Designing a nanobody against a bacterial acylphosphatase

A histidine on one of the helices of this bacterial acylphosphatase, with a tryptophan close by, is the most recognisable feature of the site. Around it lie aliphatic side chains, several polar and charged ones, and a loop with two consecutive prolines. The binder is a 124-residue nanobody (VHH).

Target sequence: MITRFRLHIQGKVQGVFYRKSAQIHALSLNLKGWVRNLPDGSVEAEIEGDPEACQAMIQWCRQGPPMAQIRDVAVEEIPVCGDTQFIVRK

Starting nanobody: QVKLEESGGGLVQAGGSLRLSCAASERGVTVRAMAWFRQAPGAEREFVAVIIFSDNSTYYADSVKGRFTISRDNAKVTVYLQMNNLKREDTAVYFCAVFTLYRGGGLLIPEDYWGQGTQVTVSS

Predicted structure:
């Protein structure tokens, strides 16, 4: 079974290697999708894969790397899209 | 739960080589990836290299591709960073990071561990 989620991460999350750390976690969990910085200072991601791995990734997103300060992580389940990689997107 | 020991740093002339090591003790967790990051004076910590334990795939920052190689010891939870053709801009404290999962209360819980760092200094 494969699930997909859209995440919107708010707080001090840019300039703290959030996107690269997210990519590493997603790769280690065999998740697909992407992560990007938004102009308003937040981070957006889509993650796709095993439901348990997705939930672990969401939990990590609430923690973030050491220098991040997470104010909120909004999570929305969305249709599966069939990504084959996990990339840092512009 | 996880303790990290980094070693192998030091002073080297430009064009030289160093090999960093990071050993992790693993108790009750599954190591999923190990990575190297670095932080130069006055700069933000930046990614250097990672090895994914499930398939041994490796990824590198553009600034180190072709010069640095990450590898691991399958018998121990240990990774190495072979740094060749070192440049002055490679001068930094190098940190090992370990990305783990454990099962607690029916959930998979990620926990990241960071080493204290080892200094690499490249002289002209």
């Amino acid at each position: 079974m494969i699930t997909r989620f859209r995440l919107h991460i708010q707080g001090k999350v840019q300039g703290v290697f959030y996107r690269k750390s997210a990519q590493i976690h997603a790769l280690s969990l065999n998740l697909k999708g992407w992560v990007r910085n938004l102009p308003d200072g937040s981070v957006e991601a889509e993650i796709e894969g095993d439901p348990e791995a997705c939930q672990a990734m969401i939990q990590w997103c609430r923690q973030g790397p050491p220098m991040a300060q997470i104010r909120d992580v909004a999570v929305e389940e969305i249709p599966v899209c069939g990504d084959t990689q996990f990339i840092v997107r512009k | 739960q996880v303790k990290l020991e980094e070693s192998g740093g030091g002073l080297v002339q430009a064009g030289g080589s160093l090999r960093l090591s990071c050993a992790a003790s693993e108790r009750g967790v599954t190591v999923r990836a190990m990575a190297w990051f670095r932080q130069a004076p006055g700069a933000e910590r930046e990614f250097v290299a990672v090895i994914i334990f499930s398939d041994n795939s490796t990824y590198y920052a553009d600034s180190v591709k072709g010069r640095f190689t990450i590898s691991r010891d399958n018998a121990k939870v240990t990774v190495y960073l072979q740094m060749n053709n070192l440049k002055r801009e490679d001068t930094a404290v190098y940190f090992c990071a370990v990305f783990t999962l454990y099962r607690g209360g029916g959930l998979l819980i990620p926990e990241d561990y960071w080493g204290q760092g080892t200094q690499v200094t490249v002289s002209s």

Every structure and outcome here is a computed prediction, with no affinity measurement behind it. Residues are numbered sequentially along each chain, so the nanobody positions do not follow an antibody scheme.

In the starting model, the nanobody's framework residues Phe37, Arg45, Phe47 and Trp114 cover the target's Phe17, Lys20, Ile24 and Pro66. From CDR2, Val50 meets target Ile24, while Ile52 and Tyr59 meet Leu27. CDR3 spreads over the target's His25, Leu29, Glu52, Ala56 and Trp60. Each variant is built on the current lead and compared with it, beginning with the starting design.

1. Asp112Asn weakens the modelled interaction. In CDR3, Asp112 hydrogen-bonds to the target's His25 and Trp60 and also rests against His25. Asn keeps only the bond to Trp60. The two side chains are almost the same shape, but the amide trades an acceptor oxygen for a donor group, and the likely cost is the lost link to the histidine. Asp112 stays.

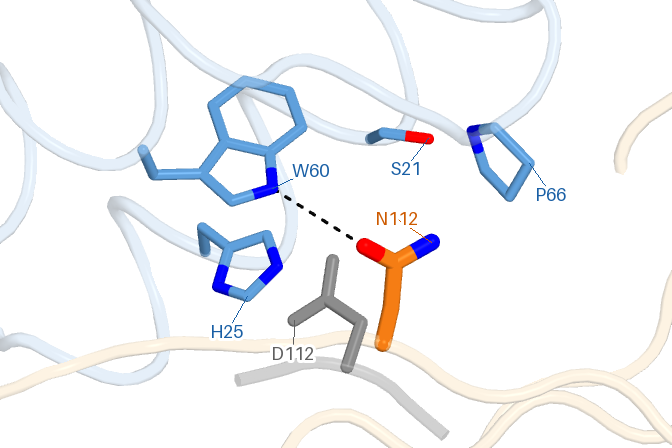
Asp112Asn near target Ser21, His25, Trp60 and Pro66, with the old side chain gray, the new one orange and target residues blue. In every panel, a dashed line is a polar contact in that particular model; a bond that most other predictions lack is treated as absent in the text.

2. Leu108Tyr scores below the current lead. This CDR3 position lies against the target's Glu52 with either side chain, so the contacts do not explain the drop. The larger, stiffer ring may simply be harder to accommodate while gaining no new partner. Leu108 is retained.

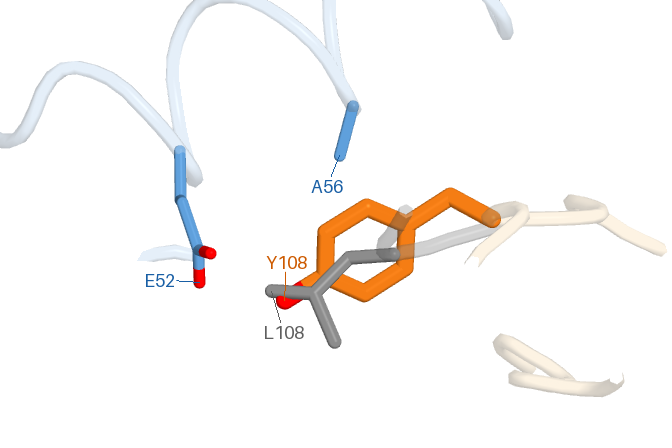
Leu108Tyr beside target Glu52 and Ala56.

3. With Asp112His, the modelled interface improves. His112 gives up the hydrogen bond to target Trp60, but it keeps both the bond and the packing with His25 and extends to Pro65. The binder's Pro110 also settles against His25, while its Trp114 loses target Phe17 and Pro66. A negative charge is evidently optional here. What Asp and His share, and Asn lacks, is engagement of His25, which suggests that this is the partner that counts. The variant becomes the current lead.

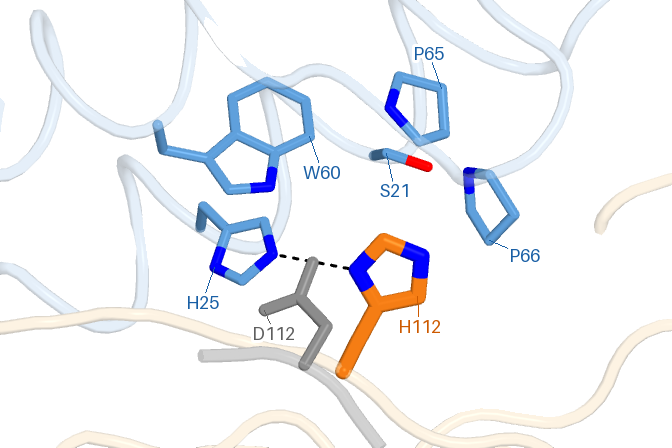
Asp112His among target Ser21, His25, Trp60, Pro65 and Pro66.

4. Pro110Asp is predicted to impair binding severely. Pro110, in CDR3, now nestles against the target's His25, Ala56 and Trp60. Asp still touches the first two and adds a hydrogen bond to His25, and binder Trp114 regains Pro66, but the contact with Trp60 goes. A carboxylate is expensive to strip of water, and in this largely nonpolar spot one hydrogen bond probably cannot repay that cost. The edit is dropped.

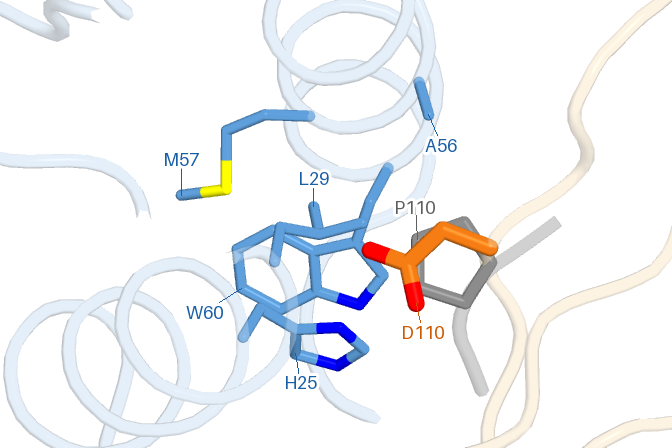
Pro110Asp with target His25, Leu29, Ala56, Met57 and Trp60.

5. Arg32Tyr underperforms badly in silico. In the current lead, Arg32 of CDR1 lies along the target's Ser28 and hydrogen-bonds to its backbone. With Tyr, no reliable binding arrangement emerges, so there are no new contacts to interpret. A rigid ring plausibly cannot follow the path that a long, flexible arginine takes to the backbone. Arg32 remains.

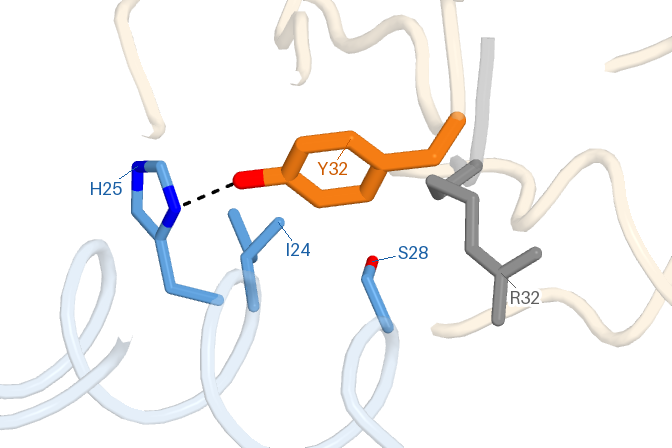
Arg32Tyr near target Ile24, His25 and Ser28.

6. Arg103Ser leaves the modelled interaction about as strong as before. Arg103, in CDR3, forms a salt bridge with the target's Glu52, whereas Ser makes no lasting contact. Elsewhere, binder Glu111 picks up a hydrogen bond to target Gln63. Either that compensates or the salt bridge is worth little, as is common for ion pairs exposed to water. The current lead is unchanged.

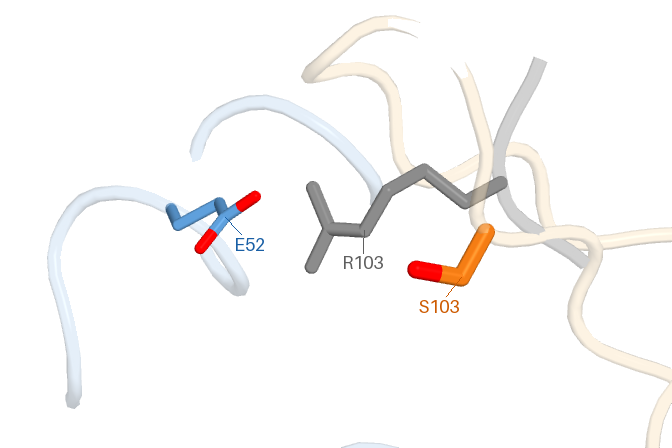
Arg103Ser opposite target Glu52.

7. The modelled interface deteriorates with Arg32Asn. Asn still touches the target's Ser28, but the hydrogen bond to its backbone is gone, presumably because the side chain is too short. Taken with the Tyr result, this suggests that position 32 needs reach and flexibility as well as a donor group. Arg32 is kept.

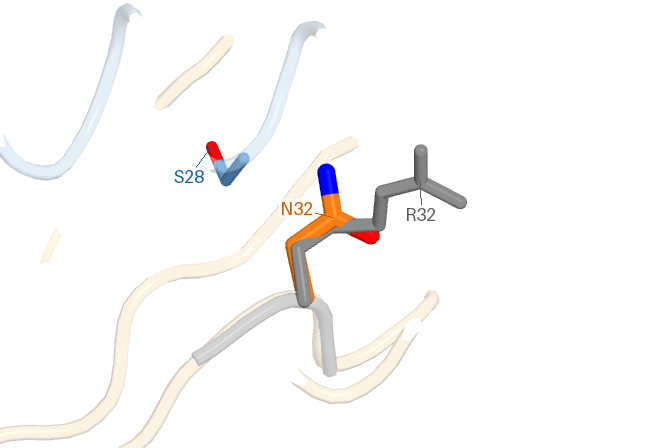
Arg32Asn beside target Ser28.

8. Ala35Leu+Leu107Gln scores far below the current lead. Ala35, in CDR1, only grazes the target's Ile24, and Leu makes full contact with it. In CDR3, Leu107 has no consistent partner and Gln just brushes target Gln59. Meanwhile the framework loses ground: Phe37 comes off target Lys20 and Ile24, and Arg45 comes off Phe17. The extra bulk at 35 may prop the surfaces apart, although neither edit is tested alone. Both are discarded.

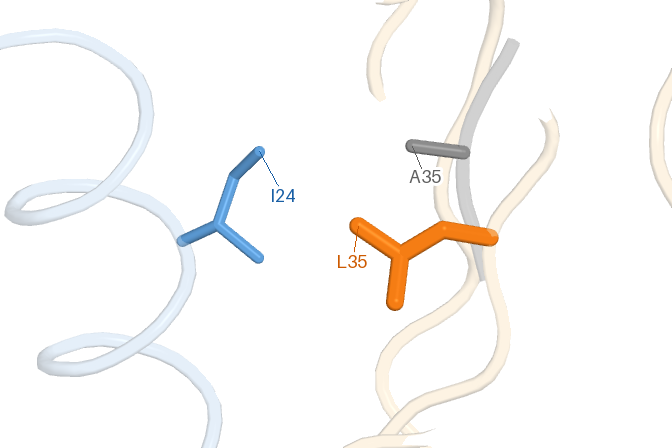
Ala35Leu next to target Ile24.

9. Thr100Val makes no real difference to predicted binding. Neither side chain at this CDR3 position holds a contact with the target. Swapping a hydroxyl for a methyl preserves the branched shape, so the interface has little to respond to. Thr100 stays.

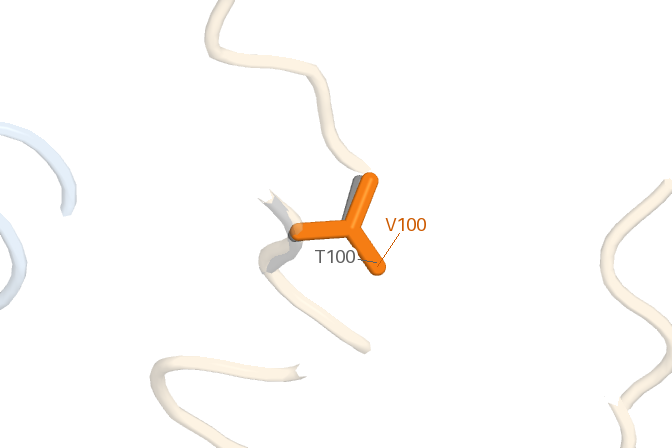
Thr100Val, with no target residue close enough to be drawn.

10. Leu108Glu scores level with the current lead. Where Leu rests against the target's Glu52, the new Glu brings a like charge close to it, and the salt bridge from binder Arg103 disappears. Binder Glu111 again gains a hydrogen bond to target Gln63. This is the second variant to lose the salt bridge at no net cost, which points to a forgiving, probably well-solvated patch, though the new bond could be compensating both times. The edit is not carried forward.

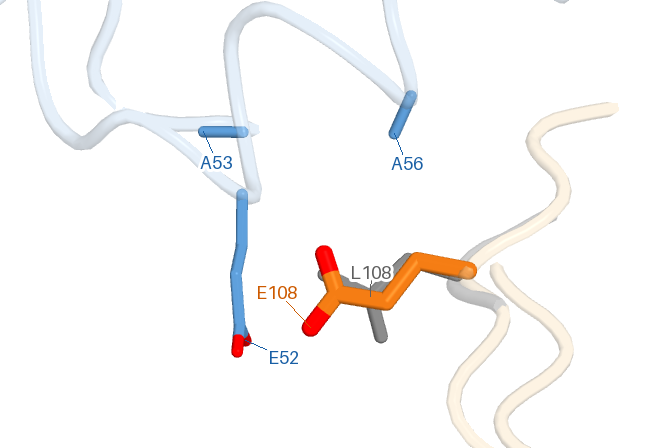
Leu108Glu near target Glu52, Ala53 and Ala56.

11. Val50Ile+Ile109Phe makes the modelled interaction much weaker. Val50, in CDR2, sits on the target's Ile24, while Ile at this position meets Leu27 instead. In CDR3, Ile109 has no stable contact, and Phe reaches target Gln59. The binder's Ala33 and Phe99 move onto target Ser28, its Phe37 and Phe47 leave Lys20, and its Pro110 leaves His25. The whole nanobody seems to shift to a poorer seat, and the blame cannot be pinned on either edit. Neither is kept.

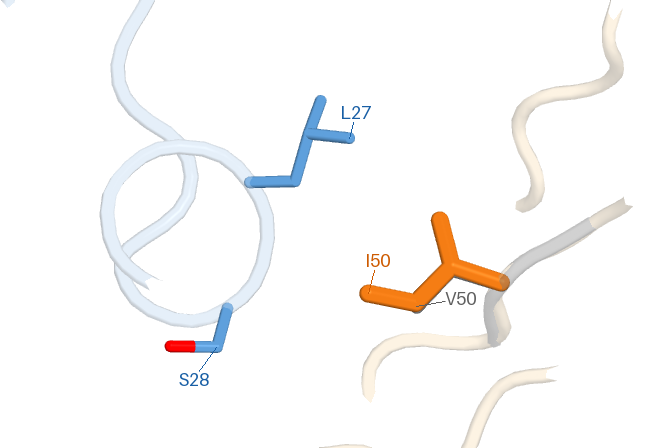
Val50Ile with target Leu27 and Ser28, the old binder laid onto the new pose.

12. Ala33Gly is predicted to impair binding heavily. Ala33, in CDR1, makes only a glancing contact with the target's Ile24, yet the Gly variant yields no dependable pose. So small a contact does not explain so large a loss. One possibility is that glycine loosens the backbone right next to Arg32. Ala33 stays.

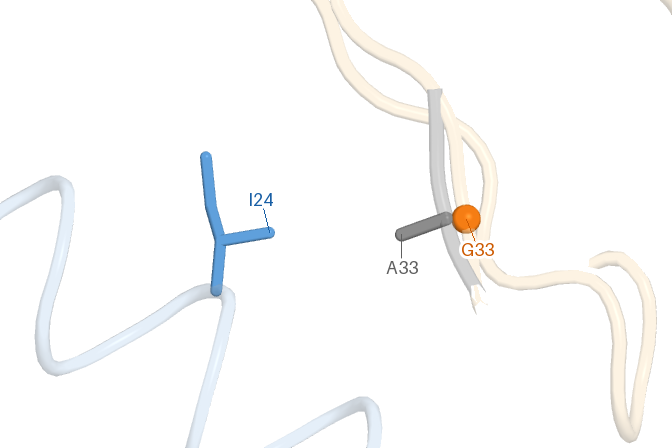
Ala33Gly near target Ile24, the variant laid onto the earlier design's pose.

13. Val50Phe outperforms the current lead in silico. Val touches only the target's Ile24, whereas the Phe ring spans Gln23, Ile24 and Leu27. Binder Phe37 gives up its own contact with Ile24. The broad, flat ring probably covers this greasy face of the helix more completely and, unlike Ile in variant 11, it reaches Leu27 without letting go of Ile24. Phe50 joins His112 in the current lead.

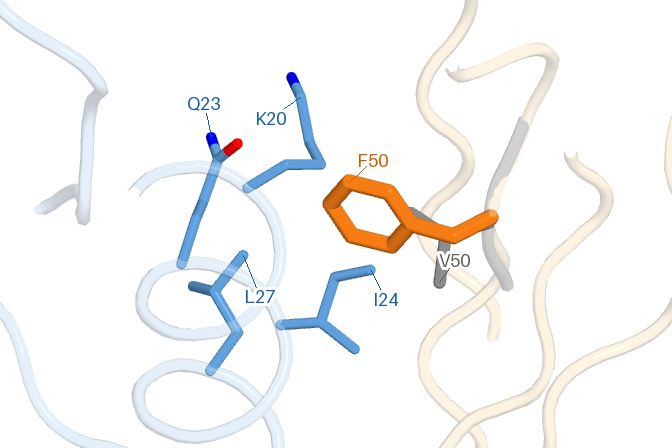
Val50Phe against target Lys20, Gln23, Ile24 and Leu27.

14. With Ile52Leu, the modelled interface deteriorates sharply. Ile52, in CDR2, packs against the target's Leu27, but Leu only skims Leu27 and Ser28. Its neighbours suffer too, as binder Tyr59 loses Leu27 and Phe50 loses Gln23. The two residues are isomers, so the cause is likely shape: branching at the beta carbon seems to keep this cluster seated. Ile52 is retained.

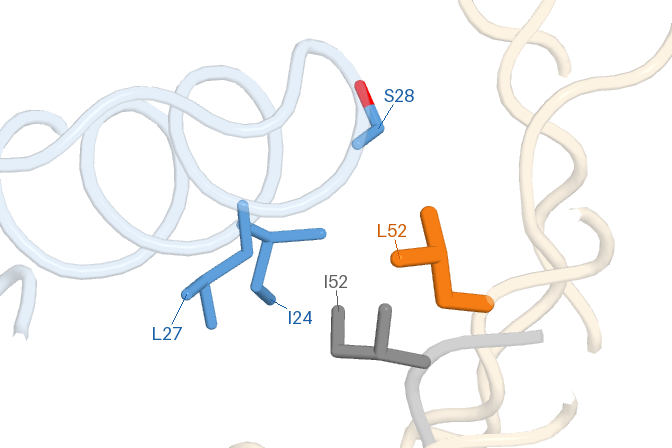
Ile52Leu near target Ile24, Leu27 and Ser28.

15. Glu111Tyr neither improves nor impairs predicted binding appreciably. Glu111, in CDR3, is only marginally in contact with the target's His25, and Tyr is equally tentative with His25 and Gln63. Binder Leu108 gains a contact with target Ala56. Indifference to such different side chains suggests that this position faces mostly solvent. Glu111 stays.

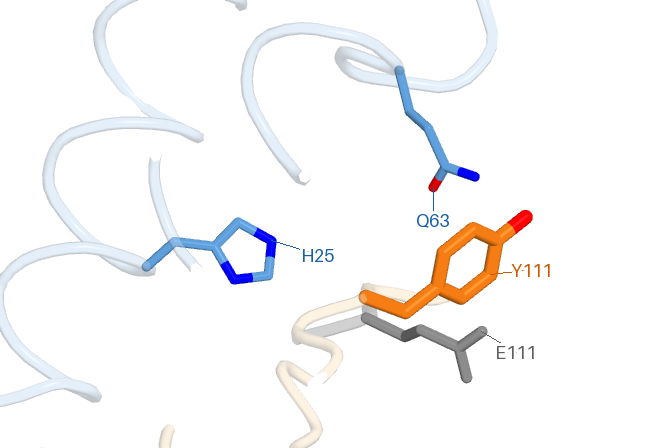
Glu111Tyr beside target His25 and Gln63.

16. Pro110Ser+His112Glu strengthens the modelled interaction. Ser110 trades proline's packing against the target's His25, Ala56 and Trp60 for a hydrogen bond to His25. Glu112 no longer packs against His25, but it keeps the bond to it and the contact with Pro65, and restores the bond to Trp60. Binder Leu108 reaches target Ala56, and Trp114 returns to Pro66. Glu appears to combine the two bonds of Asp with the reach of His, while Ser bonds to His25 without the charge that Asp brought to position 110. Neither edit is isolated, so the gain belongs to the pair, and both are kept.

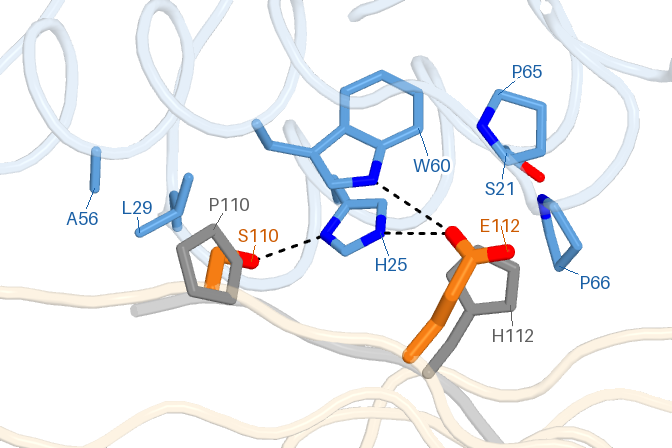
Pro110Ser+His112Glu among target Ser21, His25, Leu29, Ala56, Trp60, Pro65 and Pro66.

That variant is the best overall. It differs from the start by Val50Phe+Pro110Ser+Asp112Glu, scores far above it, and has a confidently predicted interface.

Final nanobody: QVKLEESGGGLVQAGGSLRLSCAASERGVTVRAMAWFRQAPGAEREFVAFIIFSDNSTYYADSVKGRFTISRDNAKVTVYLQMNNLKREDTAVYFCAVFTLYRGGGLLISEEYWGQGTQVTVSS

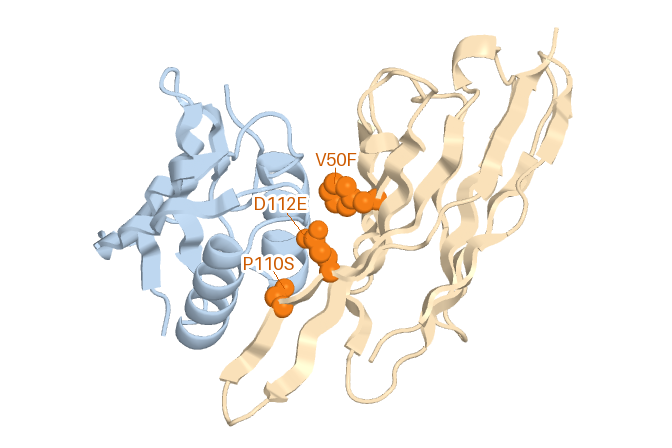
The final complex, with the target pale blue, the nanobody pale orange and the side chains that differ from the start as orange spheres.

The predictions favor a binder that covers the target's Ile24 and Leu27 with well-fitted hydrophobic side chains: an aromatic ring at 50 and a beta-branched Ile at 52, supported by Tyr59 and Phe99. They also favor hydrogen bonds to target His25, best supplied here by a small neutral Ser at 110 together with a Glu at 112 that also reaches Trp60. Position 32 does best with a long, flexible donor, Arg, bonded to the backbone of target Ser28.

The framework contacts from Phe37, Arg45 and Phe47 to target Phe17 and Lys20 look worth preserving, since both pairs of edits that disturb them fare very poorly. Binder positions 100, 103 and 111 tolerate the changes tried, and charge pairing with target Glu52 appears dispensable. The models argue against Tyr or Asn at 32, Gly at 33, Leu at 52, Tyr at 108, Asp at 110, and a residue at 112 that lets go of target His25.